The starting design is a helical minibinder of 75 residues that rests mainly its second and third helices against a tetratricopeptide repeat protein from Bradyrhizobium.

Starting binder: MKPEEVAKNIKKDIKKLAKKGKFTFDEFNEEMSEIFKKNIAKADPKDPEELFAKIEKEAKKINFDKAPDLVKILK

Target: MDPNLVIARHWSGWSQLWLGRGDAAVEQFSIALRLNPLHPHGICNALTGLAYAYFLAGRNEDALSCAAAAIRLIPIFPPAQFILAACHAASGRVEEAQRICAHAMQLFPNKRIAAYTSRMRRLDEAEMLAQALRIAGMPE

Predicted structure:
Amino acid sequence: MDPNLVIARHWSGWSQLWLGRGDAAVEQFSIALRLNPLHPHGICNALTGLAYAYFLAGRNEDALSCAAAAIRLIPIFPPAQFILAACHAASGRVEEAQRICAHAMQLFPNKRIAAYTSRMRRLDEAEMLAQALRIAGMPE
Amino acid sequence: MKPEEVAKNIKKDIKKLAKKGKFTFDEFNEEMSEIFKKNIAKADPKDPEELFAKIEKEAKKINFDKAPDLVKILK
């Protein structure tokens, strides 16, 4: 696998997401998965990105599926843990969201909602994510 | 800032990161996120396709043979 292409696809996906271009982000993460089917770190990054993109599009079950798959590959990855919690919160499963977030906060005690939302250009999307993480119990 | 300049700055920052050496998966992703966030914020938003095409072009020029810890994360 060409690491230069992995960098270009994965981080194009994240940048598109932060710019509010969710459909373009999904496209880039999907390409990354096709190009890198055997590398758990790359698969985990792309699945996590898809989870965020689907969550912001209101596609909660697709987001949940991607987040769960990322965590099965690499359990110790904070963005995947927190988007999983956000998906449960947005689906009304508040107790499950809080359990996931509390466990993630024990592992990563310095992570804050602002670390994930400050990158986002669209304030409505940032608040949607922040609200779900707040319900899950993540500190500001 | 022009897409070419943004892309070249991203390449420059990634090369600096590669010289630092060891990273966990989380640390690598945080560092890369900051590089892209910082540089994309400087880009003219009118033509994101051109911006990301230039980023891909510049990323292809990076020689990862001297950054074995980064190669482990990417492989």
């Amino acid at each position: 696998m060409d690491p230069n292409l992995v960098i270009a696809r994965h981080w194009s996906g994240w940048s598109q997401l932060w710019l509010g271009r969710g459909d373009a982000a999904v496209e880039q993460f999907s390409i990354a998965l096709r190009l890198n089917p055997l590398h758990p770190h790359g698969i985990c990054n792309a699945l996590t990105g898809l989870a965020y993109a689907y969550f912001l599009a209101g596609r909660n079950e697709d987001a949940l599926s991607c987040a769960a798959a990322a965590i099965r590959l690499i359990p110790i990855f904070p963005p995947a843990q927190f988007i999983l919690a956000a998906c449960h919160a947005a689906s009304g499963r508040v107790e499950e969201a809080q359990r996931i977030c509390a466990h993630a906060m024990q592992l990563f005690p310095n992570k804050r909602i602002a670390a994930y939302t400050s990158r986002m250009r669209r304030l409505d999307e940032a608040e949607m994510l922040a609200q779900a993480l707040r319900i899950a119990g993540m500190p500001e | 800032m022009k897409p070419e300049e943004v892309a070249k700055n991203i390449k420059k920052d990634i090369k600096k990161l590669a010289k630092k050496g060891k990273f966990t998966f989380d640390e690598f992703n945080e560092e890369m996120s900051e590089i892209f966030k910082k540089n994309i914020a400087k880009a003219d938003p009118k033509d994101p396709e051109e911006l990301f095409a230039k980023i891909e072009k510049e990323a292809k020029k990076i020689n990862f043979d001297k950054a074995p810890d980064l190669v482990k994360i990417l492989k």

Binder helix 2 covers the target's aromatic W11, W18 and F77 and reaches its basic K111 and R119. Helix 3 and the following loop run along the target's first helix, while the binder's tail meets target H39. All structures and binding effects here are computed, not measured. Each variant is made from the best design so far, called the parent.

Problem: Binder S33 lies against target W18 and hydrogen-bonds to R119. Tell me if S33A compromises predicted binding.

Solution: It doesn't; the model strengthens it, and the variant becomes the parent. Alanine gives up the hydrogen bond but touches both target W11 and W18, which probably prefer a nonpolar neighbour.

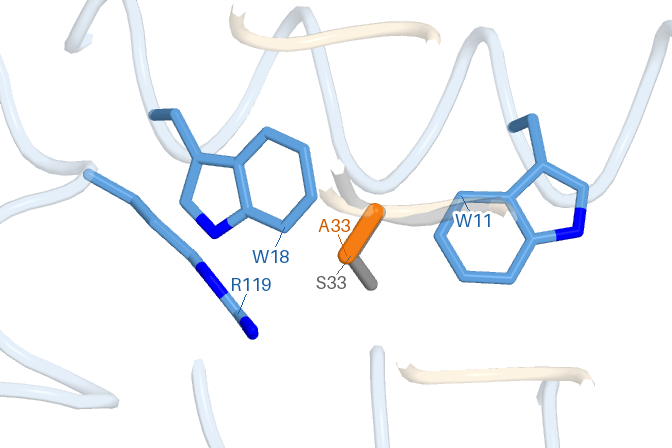
S33A beside target W11, W18 and R119, with the old side chain gray, the new one orange and target residues blue. Dashes in these pictures mark polar contacts in a single prediction; only those that persist from model to model count as bonds in the text.

Problem: Binder N29 touches target W11 and F77 and hydrogen-bonds to N45, while binder I40 meets target L19. Could you tell me whether N29S+I40H improves predicted affinity?

Solution: No, predicted affinity drops sharply, and the parent stays. The model cannot place this variant reliably, so no contacts explain the loss.

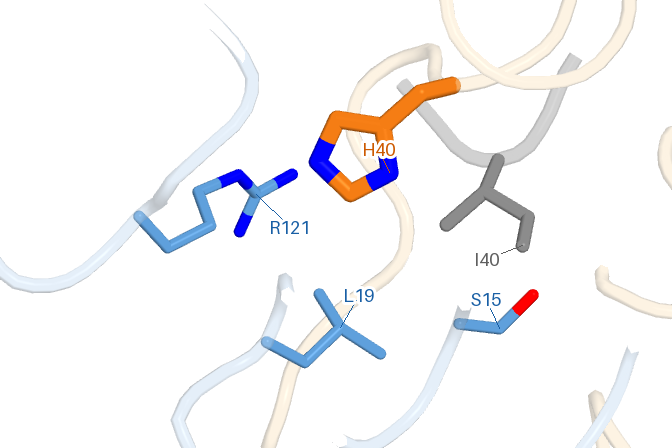
I40H near target S15, L19 and R121.

Problem: What does N29F, replacing that same asparagine beside target W11, N45 and F77, do to modelled affinity?

Solution: It raises modelled affinity and is carried forward. The ring contacts target W11, W14, F77 and P79, and filling this hydrophobic pocket likely outweighs the lost hydrogen bond.

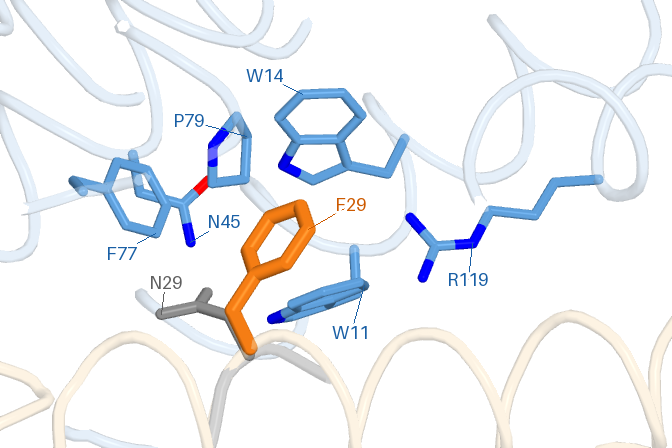
N29F among target W11, W14, F77 and P79.

Problem: Binder I62, in a loop, makes a backbone hydrogen bond to target N4. Is I62V predicted to bind more tightly or more loosely than the parent?

Solution: More loosely in the model, so it is dropped. The bond survives, but binder M32, A59 and F64 lose contacts with target I7, N4 and P3, respectively. Isoleucine may brace this region from within.

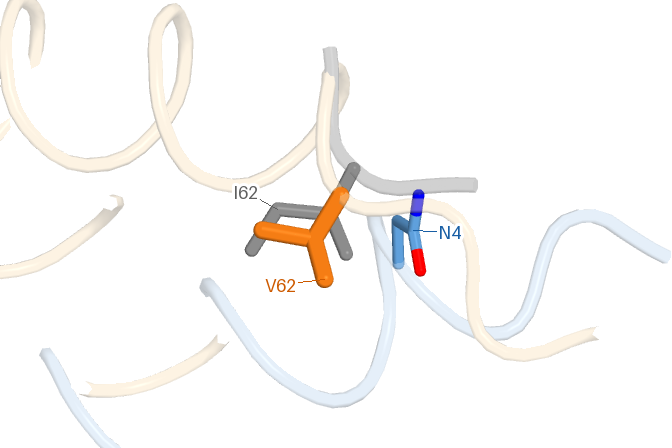
I62V beside target N4.

Problem: Binder E56 touches target A8 and forms a salt bridge with R9, while binder F64 covers target P3, N4 and I7. Does E56D+F64I hold on more tightly in the model?

Solution: Seemingly not; its predicted grip loosens greatly. D56 keeps the salt bridge but leaves target A8, and I64 makes no lasting contact. Losing the ring is a plausible cause, though neither mutation is tested alone.

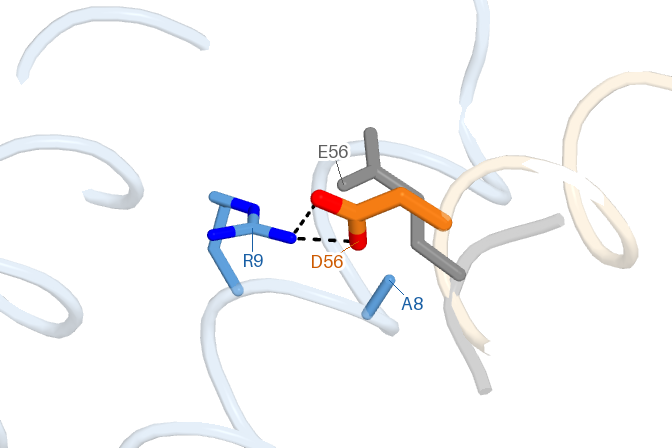
E56D beside target A8 and R9.

Problem: Binder E30 pairs with target K111 and R119, as binder E56 does with target R9. State whether E30M+E56H is favourable or unfavourable for computed binding.

Solution: Unfavourable, by prediction. M30 finds target Y116 and H56 hydrogen-bonds to target S12, but these gains apparently cannot replace the salt bridges.

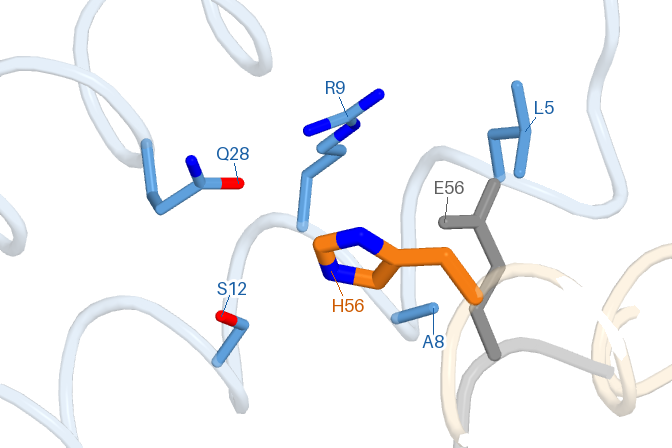
E56H near target A8, R9 and S12.

Problem: Binder F36, on helix 2, rests on target W11. Tell me if F36L compromises predicted binding.

Solution: Yes, predicted binding suffers badly. Leucine touches target W11 and W18, but binder F29 and A33 both lose W11. The phenylalanine seems to organize the packing around that tryptophan.

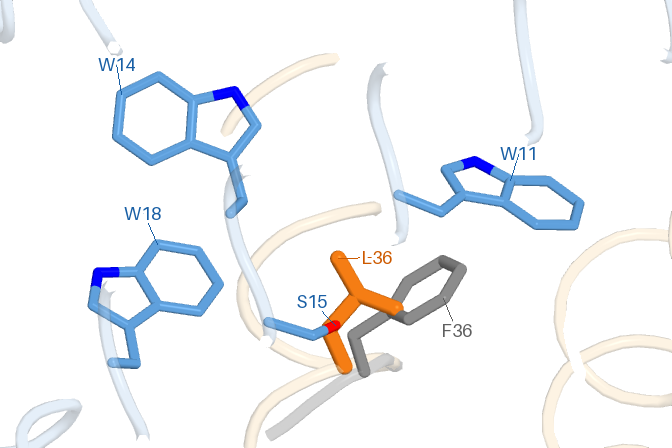
F36L among target W11, W14, S15 and W18.

Problem: Binder F29 fills the aromatic pocket, and F52 on helix 3 spans target S12, S15, Q16 and L19. Could you say whether F29Y+F52L improves modelled affinity?

Solution: No, modelled affinity falls steeply. Y29 keeps the same pocket partners, whereas L52 retains only target Q16. That suggests leucine covers too little, although the tyrosine's added hydroxyl may also carry a cost.

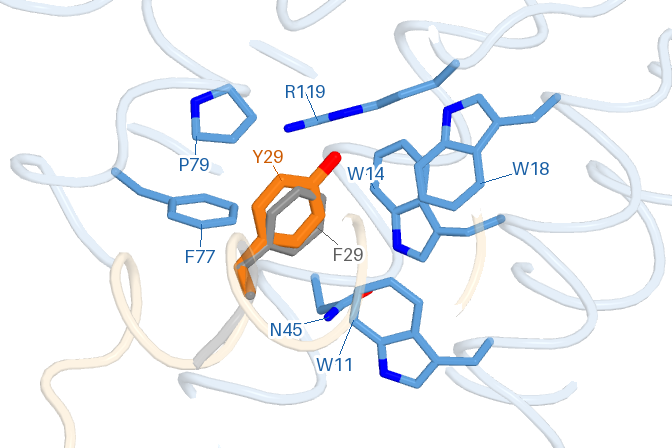
F29Y among target W11, W14, F77 and P79.

Problem: The binder's terminal K75 touches target H39 and makes backbone hydrogen bonds with H41. What does K75Q do to predicted affinity?

Solution: Nothing meaningful; predicted affinity holds steady and the parent stays. Glutamine still touches target H39 and keeps a backbone bond to H41, so the side chain's charge looks dispensable.

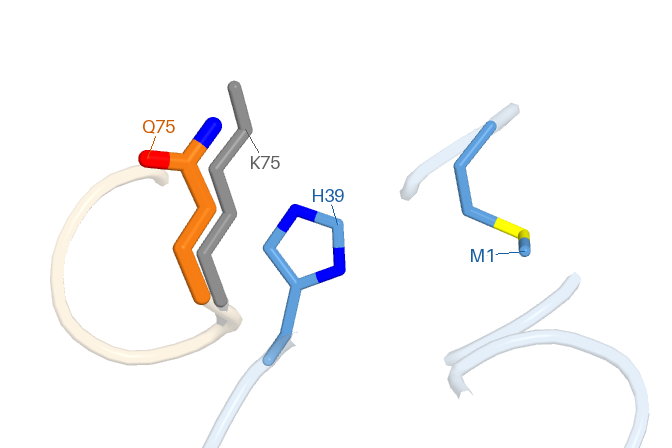
K75Q near target M1 and H39.

Problem: Binder K37 leans on target R119, and binder A59 makes a backbone hydrogen bond to target N4. Is K37V+A59I modelled as a tighter or a looser binder than the parent?

Solution: Tighter in the model, and both mutations are kept. V37 adds target W18, while I59 keeps its bond and settles against target N4, I7 and A8. Added nonpolar contact probably helps, as might removing a positive charge beside target R119, but the contributions cannot be separated.

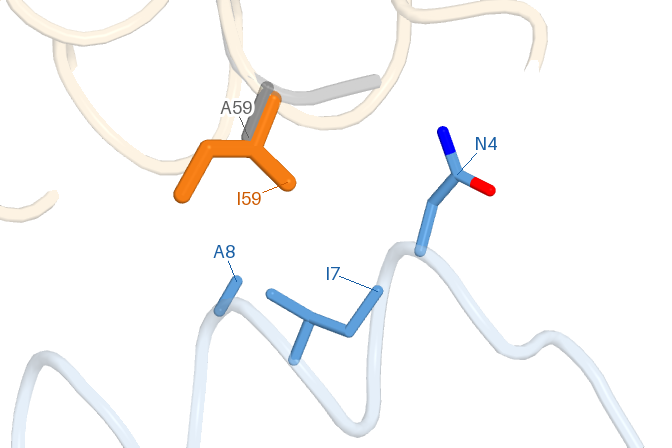
A59I beside target N4, I7 and A8.

Problem: Binder A33 touches target W11 and W18, and binder K75 touches target H39. Does A33G+K75R hold on more tightly in the model?

Solution: Seemingly not; its predicted grip stays similar, and neither mutation is kept. G33 only grazes the tryptophans, while R75 reaches target M1 and hydrogen-bonds to H39. A loss and a gain may cancel.

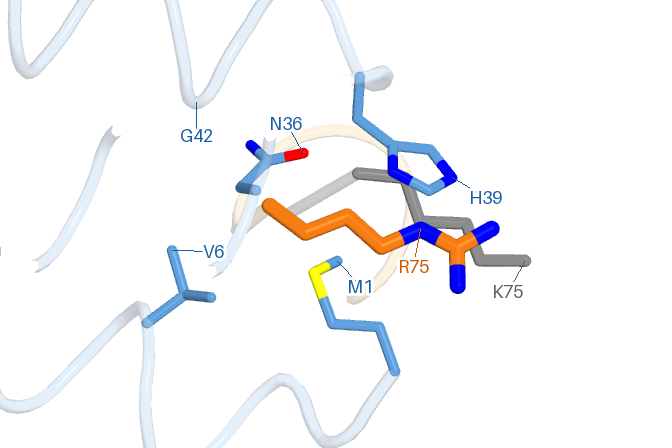
K75R near target M1 and H39.

Problem: On binder helix 4, K72 just brushes target H41, and its neighbour I73 brushes target H41 and G42. State whether K72E+I73L is favourable or unfavourable for computed binding.

Solution: Favourable, by prediction, and this becomes the parent. Both new residues merely skim target H41, so their own contacts don't explain it. Binder L74 gains target M1 and P3, and binder F64 regains P3, hinting that this end seats better.

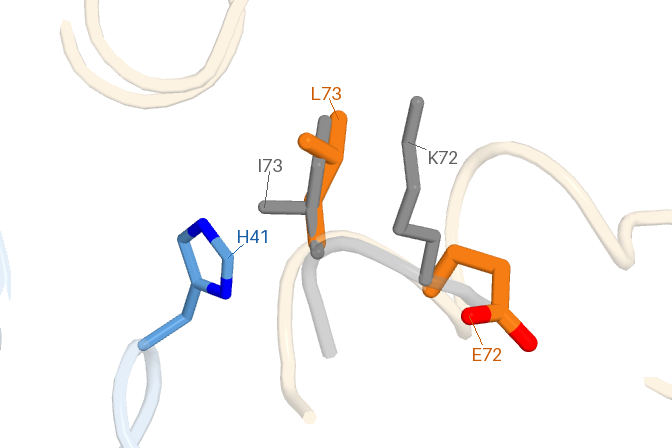
K72E+I73L beside target H41.

Problem: Binder F36 rests on target W11, and binder E56 meets target A8 and R9. Tell me if F36P+E56Y compromises predicted binding.

Solution: Yes, the predicted loss is severe. Proline likely distorts helix 2, and binder F29 and A33 again lose target W11. Y56 adds target L5 but trades its salt bridge with R9 for a hydrogen bond, which may also hurt.

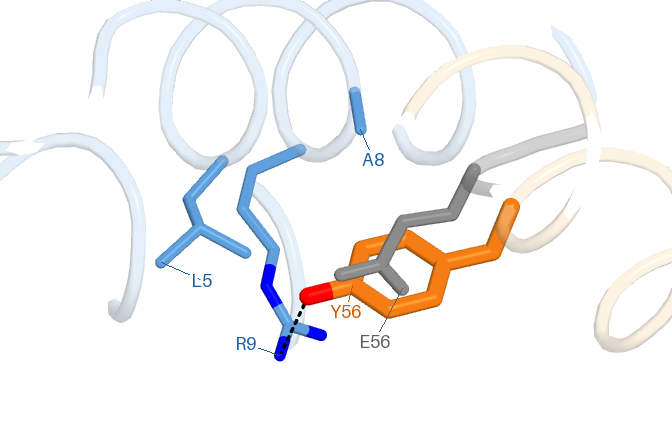
E56Y beside target L5, A8 and R9.

Problem: Binder F29 contacts target W11, W14, F77 and P79, while binder F52 lies along the target's first helix. Could you tell me whether F29A+F52L improves modelled affinity?

Solution: No, modelled affinity plunges. A29 reaches only target F77, and L52 only target Q16. Shrinking both rings presumably leaves two patches poorly filled.

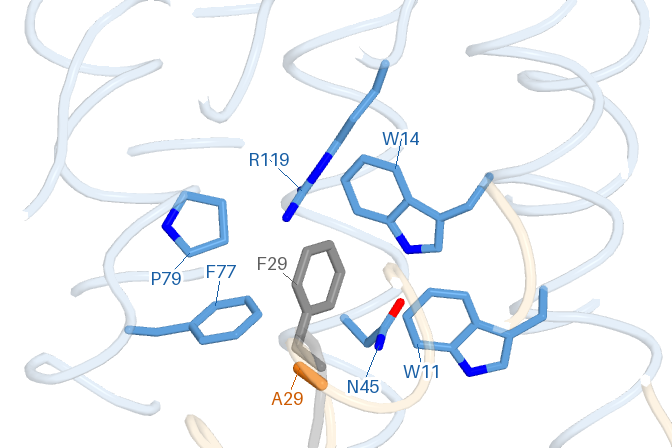
F29A among target W11, W14, F77 and P79.

Problem: Binder I59 sits against target N4, I7 and A8. What does I59V do to predicted affinity?

Solution: Predicted affinity holds steady, and the parent keeps isoleucine. Valine preserves the same contacts, so a smaller branched side chain appears sufficient.

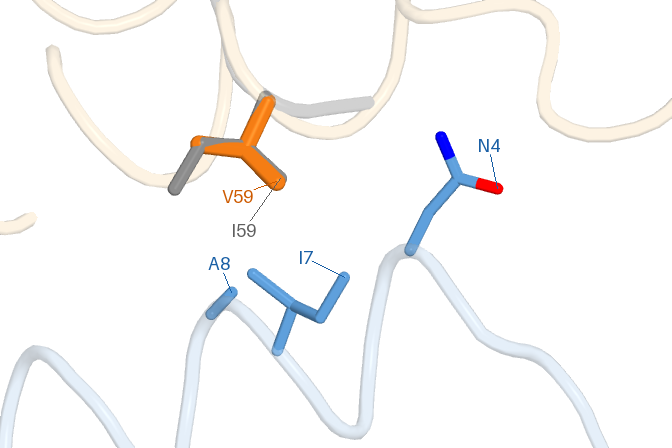
I59V beside target N4, I7 and A8.

Problem: Binder F52 covers target S12, S15, Q16 and L19. Relative to the parent, is F52M predicted to be tighter or looser?

Solution: Neither; computed affinity roughly matches, and phenylalanine stays. Methionine loses target L19 but keeps S12, S15 and Q16. Since the shorter leucine holds only Q16, reach may matter more here than aromaticity.

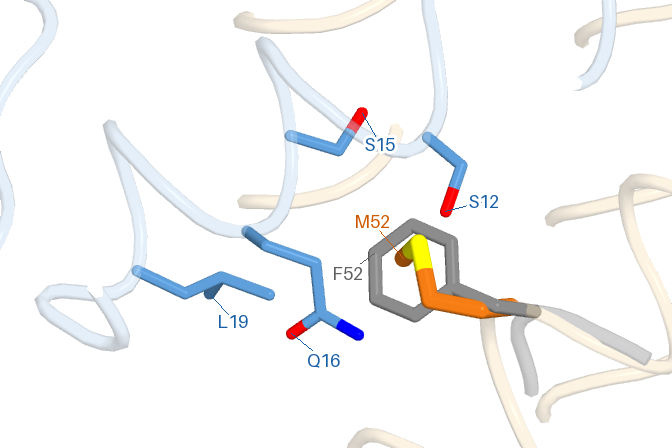
F52M along target S12, S15, Q16 and L19.

Problem: Binder D26 touches target P78 and forms a salt bridge with K111, while binder I40 meets target L19. Does D26Y+I40V hold on more tightly in the model?

Solution: Seemingly not; its predicted grip is similar, and the parent stands. Y26 spreads over target F77, P78, P79, F108 and K111, and V40 keeps target L19. Both salt bridges to target K111 disappear, perhaps offsetting the new packing.

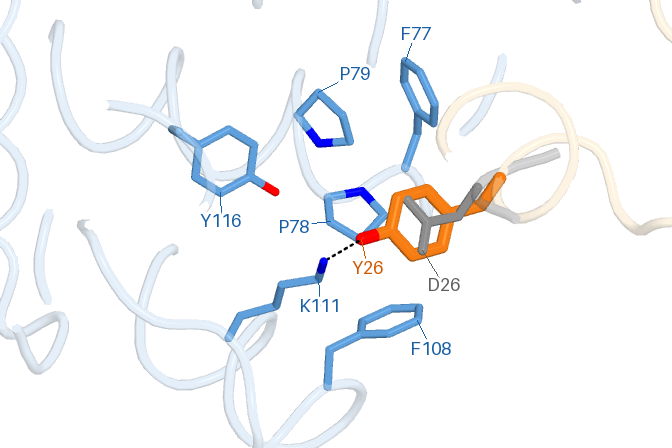
D26Y among target F77, P78, P79, F108 and K111.

The best design overall carries N29F+S33A+K37V+A59I+K72E+I73L. It is predicted to bind far better than the start, with a confidently modelled interface.

Final binder: MKPEEVAKNIKKDIKKLAKKGKFTFDEFFEEMAEIFVKNIAKADPKDPEELFAKIEKEIKKINFDKAPDLVELLK

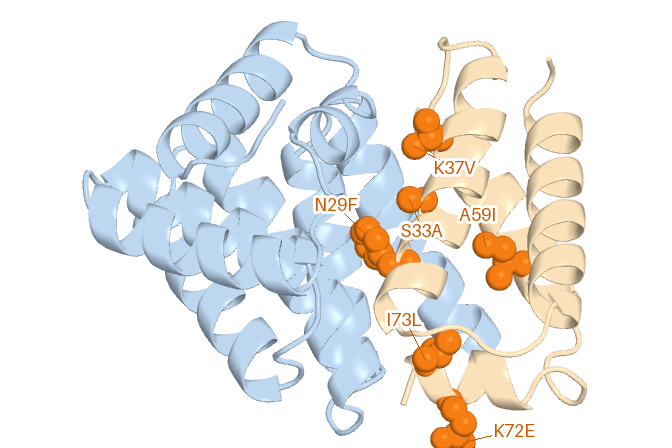
The final complex, with the target pale blue, the binder pale orange and side chains that differ from the start as orange spheres.

Against this target, the predictions favour a nonpolar face on binder helix 2 over the target's aromatic residues: phenylalanine at 29 and 36, alanine at 33 and, on evidence from a paired change, valine at 37. Along the target's first helix, they favour phenylalanine or methionine at binder position 52, isoleucine or valine at 59, isoleucine at 62 and probably phenylalanine at 64. Binder E30 and E56 seem worth keeping opposite the target's basic residues, and binder E72 and L73 help as a pair. Binder F25 also makes broad contact but is untested, while position 75 appears tolerant.

The predictions discourage shrinking the binder's large hydrophobic side chains, even from phenylalanine to leucine at 36. Less directly, they also argue against putting proline in helix 2 or giving up the salt bridges from binder positions 30 and 56 together.